# An antibody Fv against a Neisseria transposase: the interface, side chain by side chain

The starting design was an Fv modelled against a mostly helical face of an IS116/IS110/IS902 family transposase from Neisseria.

Target: MTKYGNRRIRGSLFMAALVAFKNNYFPAFTNRLKKAKKPKMLIIGALMRKILVVAFNLYKTETDFDKTRYQTA

Starting design: VH: EVQLVQSGAEVKKPGESLKISCKGSGYFFFVATIAWVRQMPGKGLEWMGMIIPVLDLIRYSPSFQGQVTISADKSITTAYLQWSSLKASDTAMYYCARWEGRGDPRIDYWGQGTLVTVSS VL: DIVMTQTPLSSPVTLGQPASISCRSSQSLLDSKGDNKLSWLQQRPGQPPRLLIYKASTRASGVPDRFSGSGAGTDFTLKISRVEAEDVGVYYCMQELQLPRTFGGGTKVEIK

Modelled complex:
Amino acid sequence: MTKYGNRRIRGSLFMAALVAFKNNYFPAFTNRLKKAKKPKMLIIGALMRKILVVAFNLYKTETDFDKTRYQTA
Amino acid sequence: EVQLVQSGAEVKKPGESLKISCKGSGYFFFVATIAWVRQMPGKGLEWMGMIIPVLDLIRYSPSFQGQVTISADKSITTAYLQWSSLKASDTAMYYCARWEGRGDPRIDYWGQGTLVTVSS
Amino acid sequence: DIVMTQTPLSSPVTLGQPASISCRSSQSLLDSKGDNKLSWLQQRPGQPPRLLIYKASTRASGVPDRFSGSGAGTDFTLKISRVEAEDVGVYYCMQELQLPRTFGGGTKVEIK
């Protein structure tokens, strides 16, 4: 994804990561990084990646991405 | 704890616009899929479309493409369903429903419904 | 679009007796992970739908064990082992394999 084409999505991911950190929506992931004494902003960056992965996996599941890929020319 | 609270019943005339809402609480709104489902009086359920809020990714059923607009305001954890010009055939109960994107996604929570009545 | 066909349309049942609802899909609901992407919903009179069963046979949290789902591929069954008064309502199958999501036409369960 290009930097300019992803600016809105990056902002959305940052907002999501802040909410997830504050409300502990990824407790095993976040607690592991806290035990490793990572700075808060590094944890937020890691949460952004985790959230993006979760969102793309949801999209793939919603569309059965692997199945439709082989069926469409 | 998880709640989907929809806006109240609407009585409208043909040609009017309408935007109904679904406010979620008690879950991570950003990666849950919010779907809209229509139930016409005395009829079954029809999936209209969905949104994944963090990606602002919207998908419509072909039957509803161009007929409605789905959107979300992530700052207030609210999804919307919107008509620019209502028809009498839009009279129905409208439900929002949630999929959470972690674990094994499935539609697991439903709003209480919003009754929309369109009559001259 | 995957067409979902439910039978029967209506299932009047004596209180305490079993009920069985069939759902057939126009194509296999088996996903790439080996899961059958079929859910059963219950809609009690005047209420929103509620999830009963997902992945063909897994009960959702809080659903009594008198509800069971079975089947694979294109043929699925919801069973209620002993129908209670609170089970009155309309039951829908829904495929969750692909977009658009599609529902069966519904089966009305009522006490006779």

Every structure and effect here came from computational prediction, not measurement. Binder residues carry HC (heavy chain) or LC (light chain), and unprefixed residues are the target's. Numbering is sequential along each chain.

In CDR-H1, HC Phe28 and HC Phe30 covered a nonpolar patch around Ala16 and Val19. CDR-H2 lay against Leu13, Ala55, Leu58 and Tyr59, with HC Asp56 salt-bridged to Arg8. HC Arg102 reached Tyr25 and Phe26, while LC Arg101 paired with Glu62. Each variant was built on the best design so far, called the reference, and compared with it.

## CDR-H1 and the CDR3 loops

HC Tyr27→Glu and HC Arg102→Ile, placed in the starting design, shifted predicted binding very unfavorably. Both original residues had hydrogen-bonded to Tyr25, and isoleucine has no side-chain donor. The variant could not be placed reliably, so that explanation is only an inference.

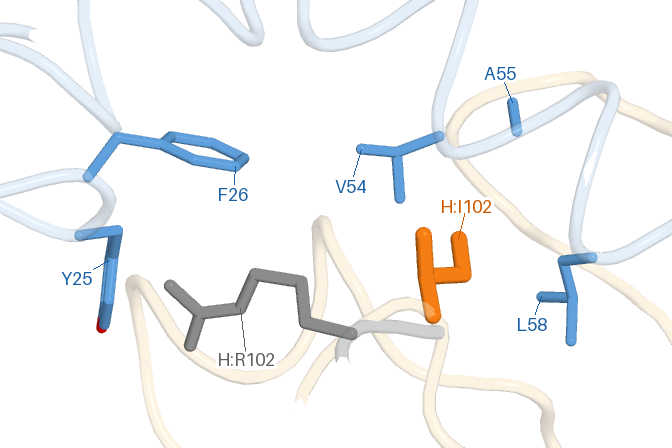
HC Arg102→Ile laid onto the earlier pose near Tyr25 and Phe26, with the old side chain gray, the new one orange and target residues blue. Here and below, any dashes link polar atoms that lie close in one sampled model; the text follows the consensus of the predictions, so the two can differ.

What HC Phe28→Tyr, LC Leu99→Asn and LC Arg101→Tyr did to modelled binding was weaken it greatly. HC Phe28 had nestled among Ala16, Val19, Ala20, Tyr25, Phe26 and Ile51, and both LC residues had met Glu62. No dependable pose emerged, but burying a hydroxyl and losing a salt bridge were plausible costs.

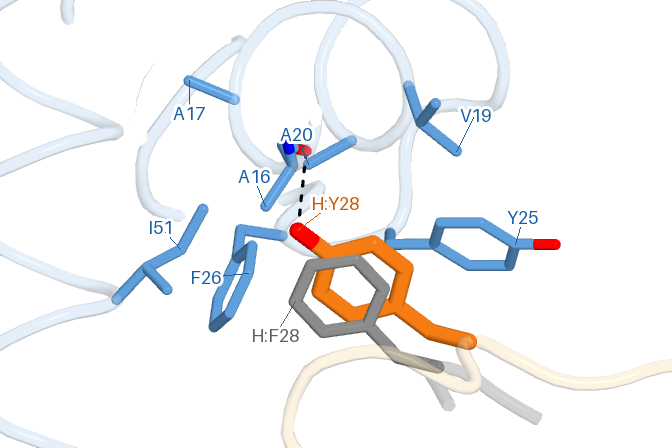
HC Phe28→Tyr among Ala16, Val19, Tyr25 and Phe26.

For HC Phe30→Leu with HC Thr33→Ser, the prediction was strongly unfavorable. The ring had covered Met15, Ala16 and Val19, whereas the threonine only grazed Leu58 and Glu62. Losing the ring seemed the likelier cause, though the new geometry was uncertain.

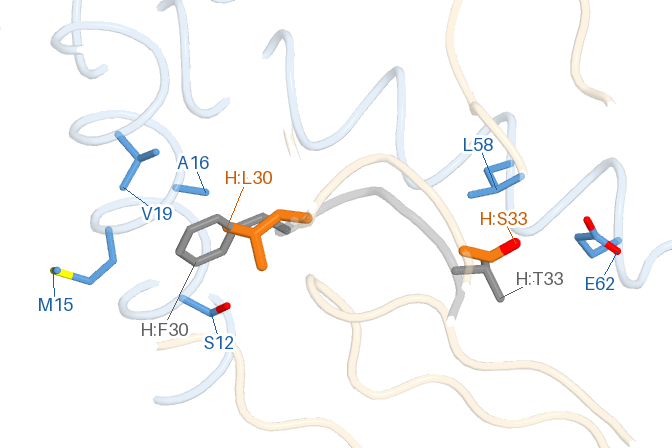
HC Phe30→Leu and HC Thr33→Ser with Met15, Val19 and Glu62.

Incorporating HC Tyr27→Pro, HC Val31→Ile and LC Leu99→Phe sharply reduced predicted affinity. Proline may have disturbed the backbone hydrogen bond to Tyr25, and the larger side chains may have crowded Val54 and Glu62. The model was too uncertain to tell.

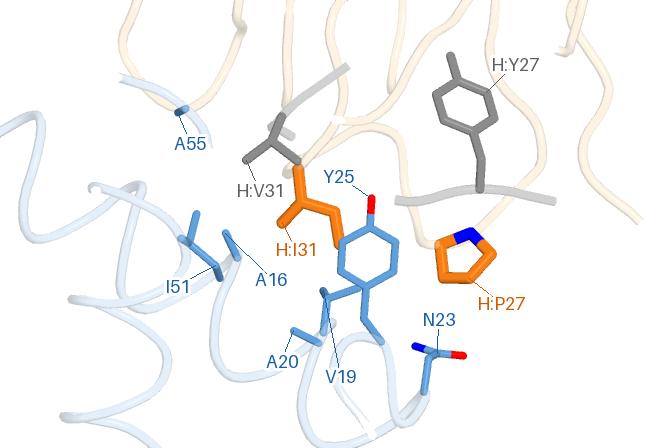
HC Val31→Ile and HC Tyr27→Pro with Tyr25, Ile51 and Ala55.

On HC Tyr27→Phe, HC Phe28→Leu and LC Leu97→Gly, the computed call was worse. The backbone bond to Tyr25 survived, and LC position 97 stayed peripheral. HC Leu28 still reached Tyr25, Phe26 and Ile51 but let go of Ala16, Val19 and Ala20, suggesting that leucine was too small to span the pocket.

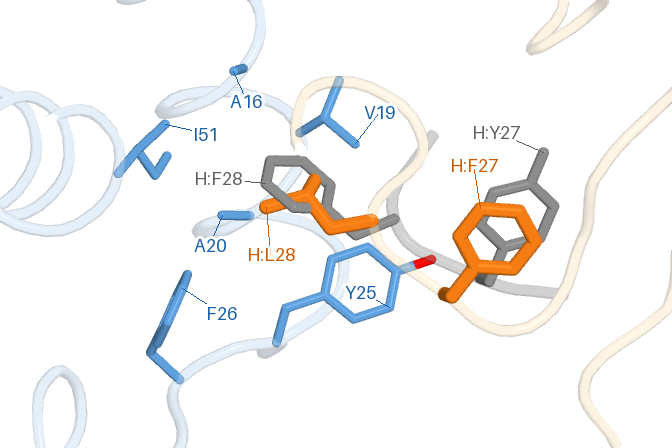
HC Phe28→Leu and HC Tyr27→Phe with Ala16, Val19, Ala20 and Tyr25.

HC Val31→Gln, HC Arg102→Tyr and LC Arg101→Gln, put into the reference, moved predicted binding far downward and left the pose unresolved. A polar amide replaced the valine that had rested on Val54, the arginine at Tyr25 was gone, and Glu62 lost its charged partner. Any of these could have contributed.

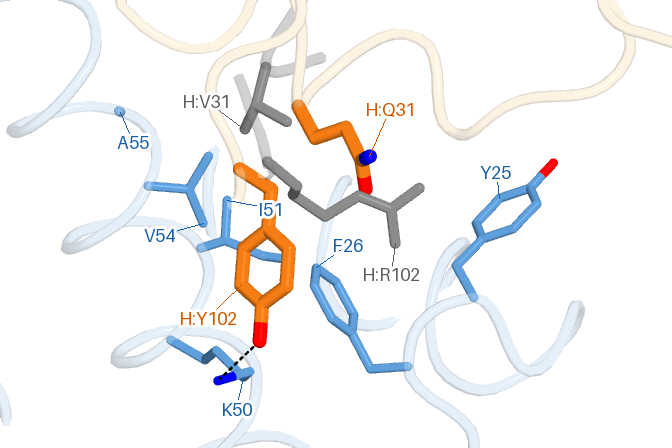
HC Val31→Gln and HC Arg102→Tyr with Tyr25, Phe26 and Val54.

The modelled effect of HC Phe30→Pro, HC Arg102→Ile and LC Arg101→Lys was to weaken binding severely. Lysine kept the charge suited to Glu62, but the ring over Met15 and the donor to Tyr25 were both removed. With no trustworthy placement, the new contacts remained unknown.

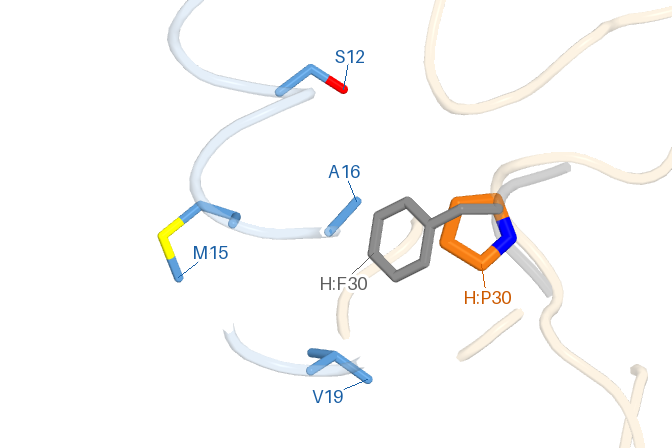
HC Phe30→Pro beside Met15, Ala16 and Val19.

## CDR-H2 and the helical face

For HC Leu55→Phe, LC Ser28→Tyr and LC Arg101→His, the prediction was essentially no effect, and the starting design remained the reference. HC Phe55 kept Ala55 and added Ile9 and Leu52, while LC His101 gave up the Glu62 salt bridge. LC position 28 stayed clear of the target. Extra nonpolar packing may have offset the lost charge pair.

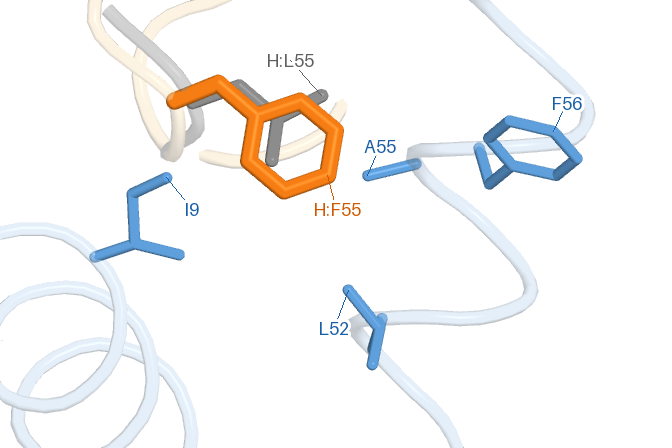
HC Leu55→Phe with Ile9, Leu52 and Ala55.

Incorporating HC Val54→Leu and HC Leu57→Ala boosted predicted affinity, and this variant became the reference. HC Leu54 stayed against Ser12 and Leu13 but lost the backbone hydrogen bond to Ser12. HC Ala57 still touched Tyr59, which HC Leu55 now reached too, and HC Val31 gained Ala55. The smaller alanine may have let the loop settle closer.

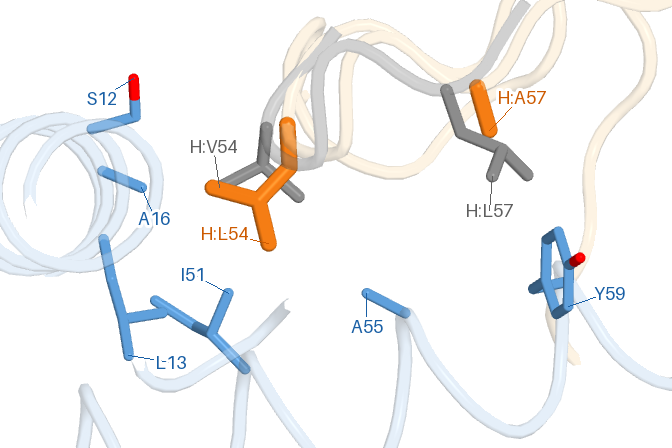
HC Val54→Leu and HC Leu57→Ala with Ser12, Leu13 and Tyr59.

On HC Ala32→Ser with HC Leu54→Val, the computed call was no real difference, so neither was kept. Serine skimmed Leu58 as alanine had. The Ser12 hydrogen bond returned, while the new packing by HC Val31 and HC Leu55 lapsed. Since valine apparently served as well as leucine, HC Ala57 was the likelier source of the preceding gain.

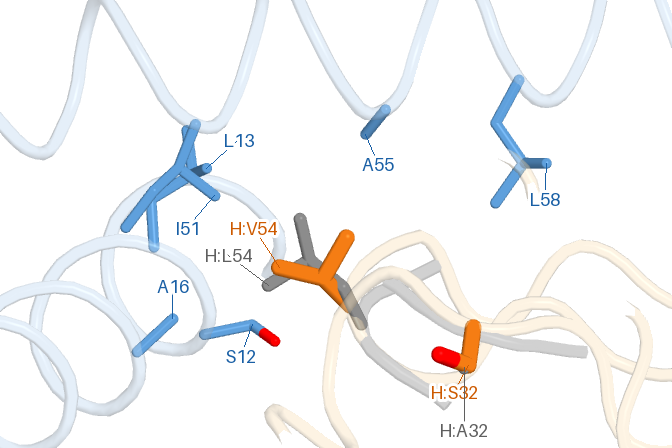
HC Leu54→Val and HC Ala32→Ser with Ser12, Leu13 and Leu58.

## The patch around Ala16

HC Tyr27→Phe, HC Phe30→Asp and HC Gly101→Ile, placed in the reference, shifted modelled binding very unfavorably, with no settled pose. The glycine had merely brushed Leu58. Aspartate was the natural suspect, because a carboxylate is costly to desolvate against Met15, Ala16 and Val19.

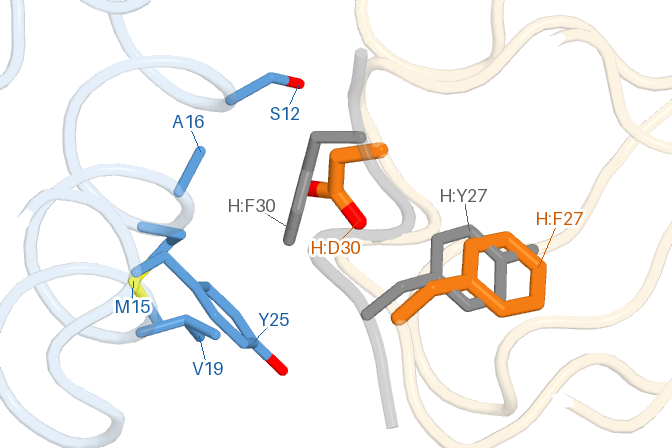
HC Phe30→Asp and HC Tyr27→Phe with Met15, Val19 and Tyr25.

What HC Phe30→Met, HC Leu55→Phe and LC Leu99→Tyr did to predicted binding was weaken it. Methionine held Ala16 but not Met15 or Val19, and HC Phe55 traded Ala55 and Tyr59 for Ile9 and Leu52. LC Tyr99 left Glu62 for Thr61 and a hydrogen bond to the Leu58 backbone. The Fv shifted, gaining other contacts with Tyr59, but Glu62 lost HC Met50 and a hydrogen bond that HC Thr33 made in the reference.

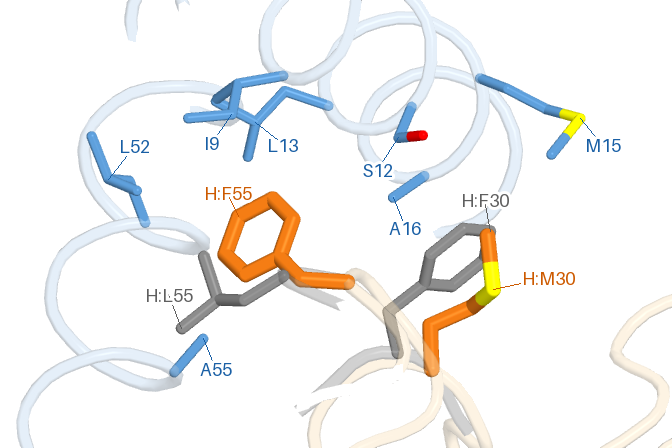
HC Leu55→Phe and HC Phe30→Met with Ile9, Ala16 and Leu52.

For HC Phe28→Trp, HC Leu54→Tyr and HC Arg102→Met, the prediction was heavily unfavorable. The arginine touched the target only lightly in this reference, so excess bulk in the Ala16 pocket or against Ser12 and Leu13 seemed a likelier cause. There was no reliable structure to confirm it.

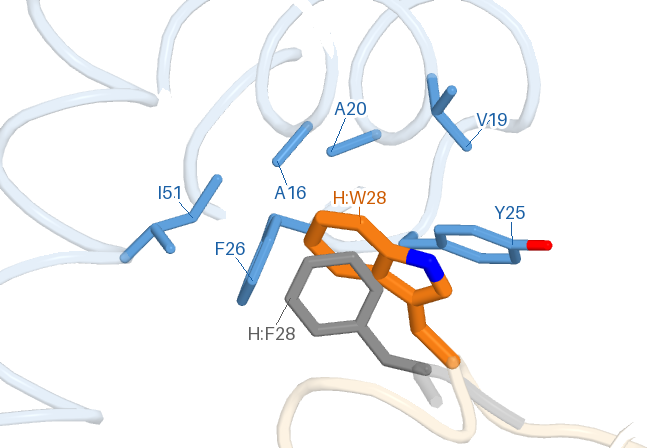
HC Phe28→Trp among Ala16, Val19, Phe26 and Ile51.

## CDR-H3 and the surface around Leu58

Incorporating HC Met50→Ile, HC Gly101→Asp and HC Arg102→Tyr reduced expected affinity. Isoleucine preserved the packing against Glu62, aspartate only grazed Leu58, and tyrosine found no lasting partner. The HC Thr33 bond to Glu62 disappeared, perhaps because a more negative loop suited that acidic neighborhood poorly.

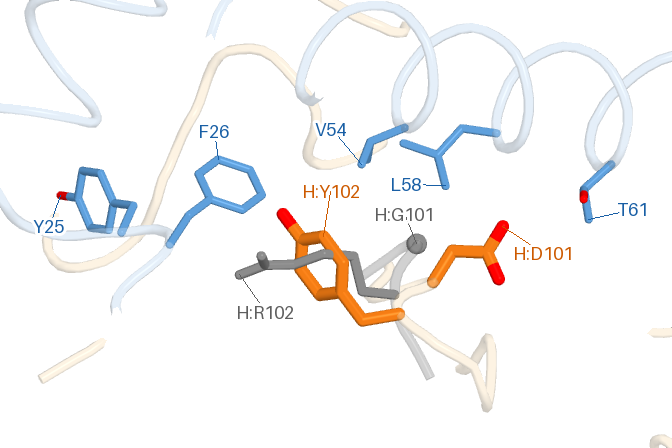
HC Arg102→Tyr and HC Gly101→Asp with Tyr25, Phe26 and Leu58.

On HC Arg59→Tyr, HC Gly101→Leu and HC Arg102→Glu, the computed call was worse. Leucine gained packing against Leu58, but the light contacts of both arginines vanished, as did the HC Thr33 bond to Glu62. Reduced positive charge was again a possible cause.

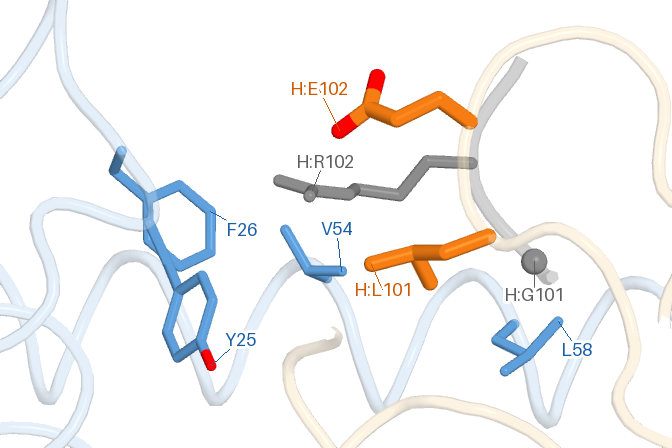
HC Gly101→Leu and HC Arg102→Glu with Tyr25, Val54 and Leu58.

HC Leu55→Arg, HC Arg59→Asn and LC Gln98→Asp, added to the reference, lowered predicted binding steeply and left the placement in doubt. The latter two positions had only skimmed Thr63 and Lys67. HC Leu55 had lain against Ala55 and Tyr59, where a charged side chain probably fitted badly.

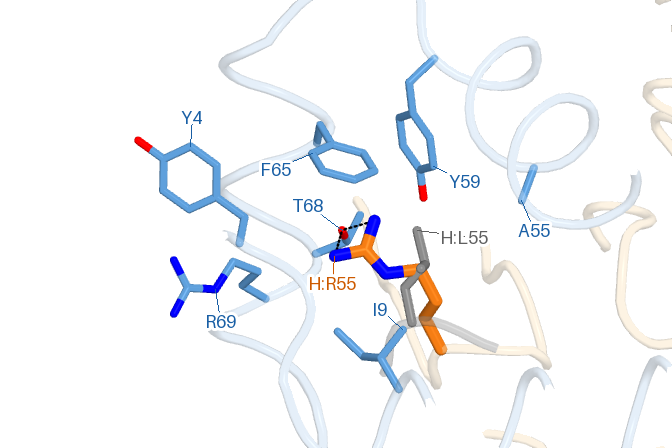
HC Leu55→Arg with Ile9, Ala55 and Tyr59.

What HC Leu54→Val, HC Gly101→Arg and HC Pro105→Lys did to modelled binding was strengthen it, and all three were carried forward. Valine restored the Ser12 hydrogen bond, HC Arg101 packed against Thr61, and lysine made no stable contact. LC Gln98 gained a backbone hydrogen bond to Asp64 and LC Arg101 bonded to the Glu62 backbone, although HC Trp99 left Glu62 and HC Leu55 left Tyr59. Added positive charge may have suited this acidic stretch.

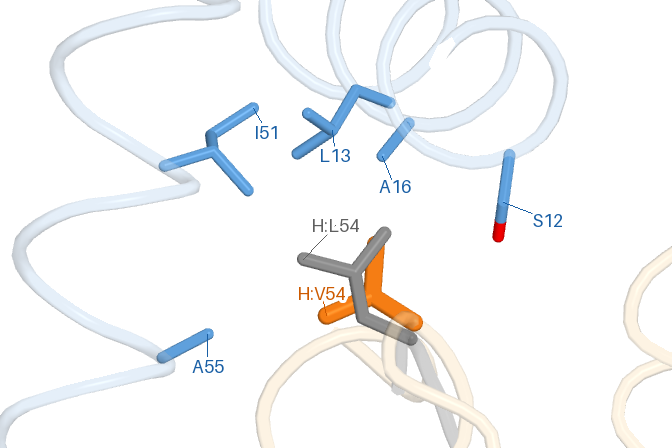
HC Leu54→Val beside Ser12 and Leu13.

For HC Ala32→Ser, HC Lys105→Pro and HC Arg106→Tyr, the prediction was favorable, giving a new reference. Serine still just brushed Leu58, and neither CDR-H3 position held the target before or after. HC Arg102 settled onto Leu58, while the Ser12 hydrogen bond dropped out. The mutated residues' contacts did not explain the gain, which may have come from loop shape. Since two positive charges were removed, net charge alone was no guide.

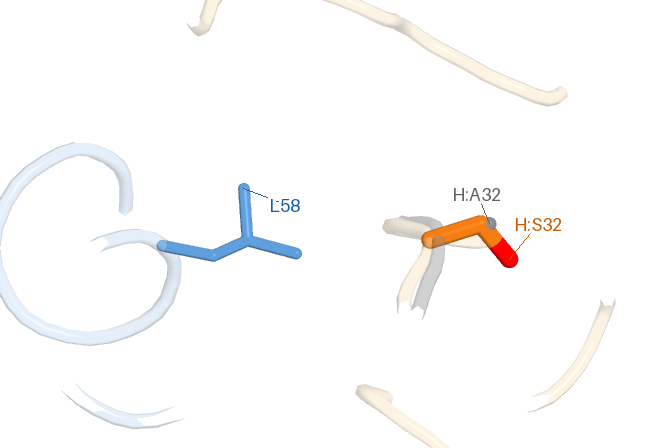
HC Ala32→Ser beside Leu58.

## The whole interface

That last variant was the best overall, with predicted binding far better than the start. It differed by HC Ala32→Ser, HC Leu57→Ala, HC Gly101→Arg and HC Arg106→Tyr, none of which was tested alone.

Final design: VH: EVQLVQSGAEVKKPGESLKISCKGSGYFFFVSTIAWVRQMPGKGLEWMGMIIPVLDAIRYSPSFQGQVTISADKSITTAYLQWSSLKASDTAMYYCARWERRGDPYIDYWGQGTLVTVSS VL: DIVMTQTPLSSPVTLGQPASISCRSSQSLLDSKGDNKLSWLQQRPGQPPRLLIYKASTRASGVPDRFSGSGAGTDFTLKISRVEAEDVGVYYCMQELQLPRTFGGGTKVEIK

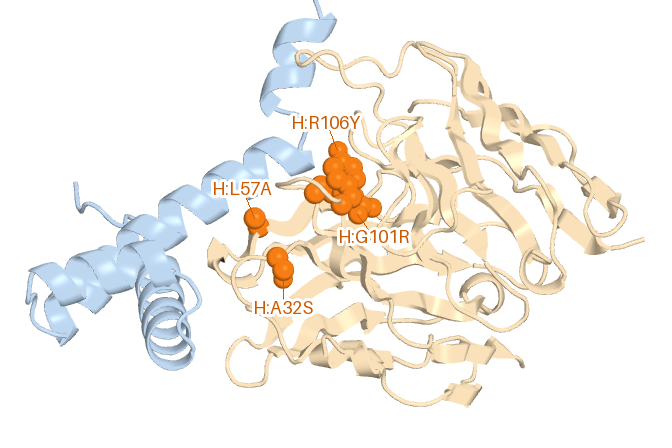
The final complex, with the target pale blue, the binder pale orange and side chains that differ from the start as orange spheres.

The predictions favored a closely fitted nonpolar core. Phenylalanines at HC 28 and HC 30 covered the Ala16 patch, while aliphatic residues at HC 31, 52, 54 and 55 lined the helices. Valine or leucine served at HC 54, and a small alanine sufficed at HC 57 against Tyr59.

Around that core, the favored design paired HC Asp56 with Arg8, held Glu62 through HC Thr33, HC Met50 and LC Arg101, and set LC Leu97 and LC Leu99 against Lys67 and Thr63. It also carried arginines at HC 101 and HC 102. Because mutations came in groups, the warnings are tentative, but the predictions argued against replacing either phenylalanine, putting polar or charged groups in the core, adding proline to CDR-H1, or making HC 101 or HC 102 acidic.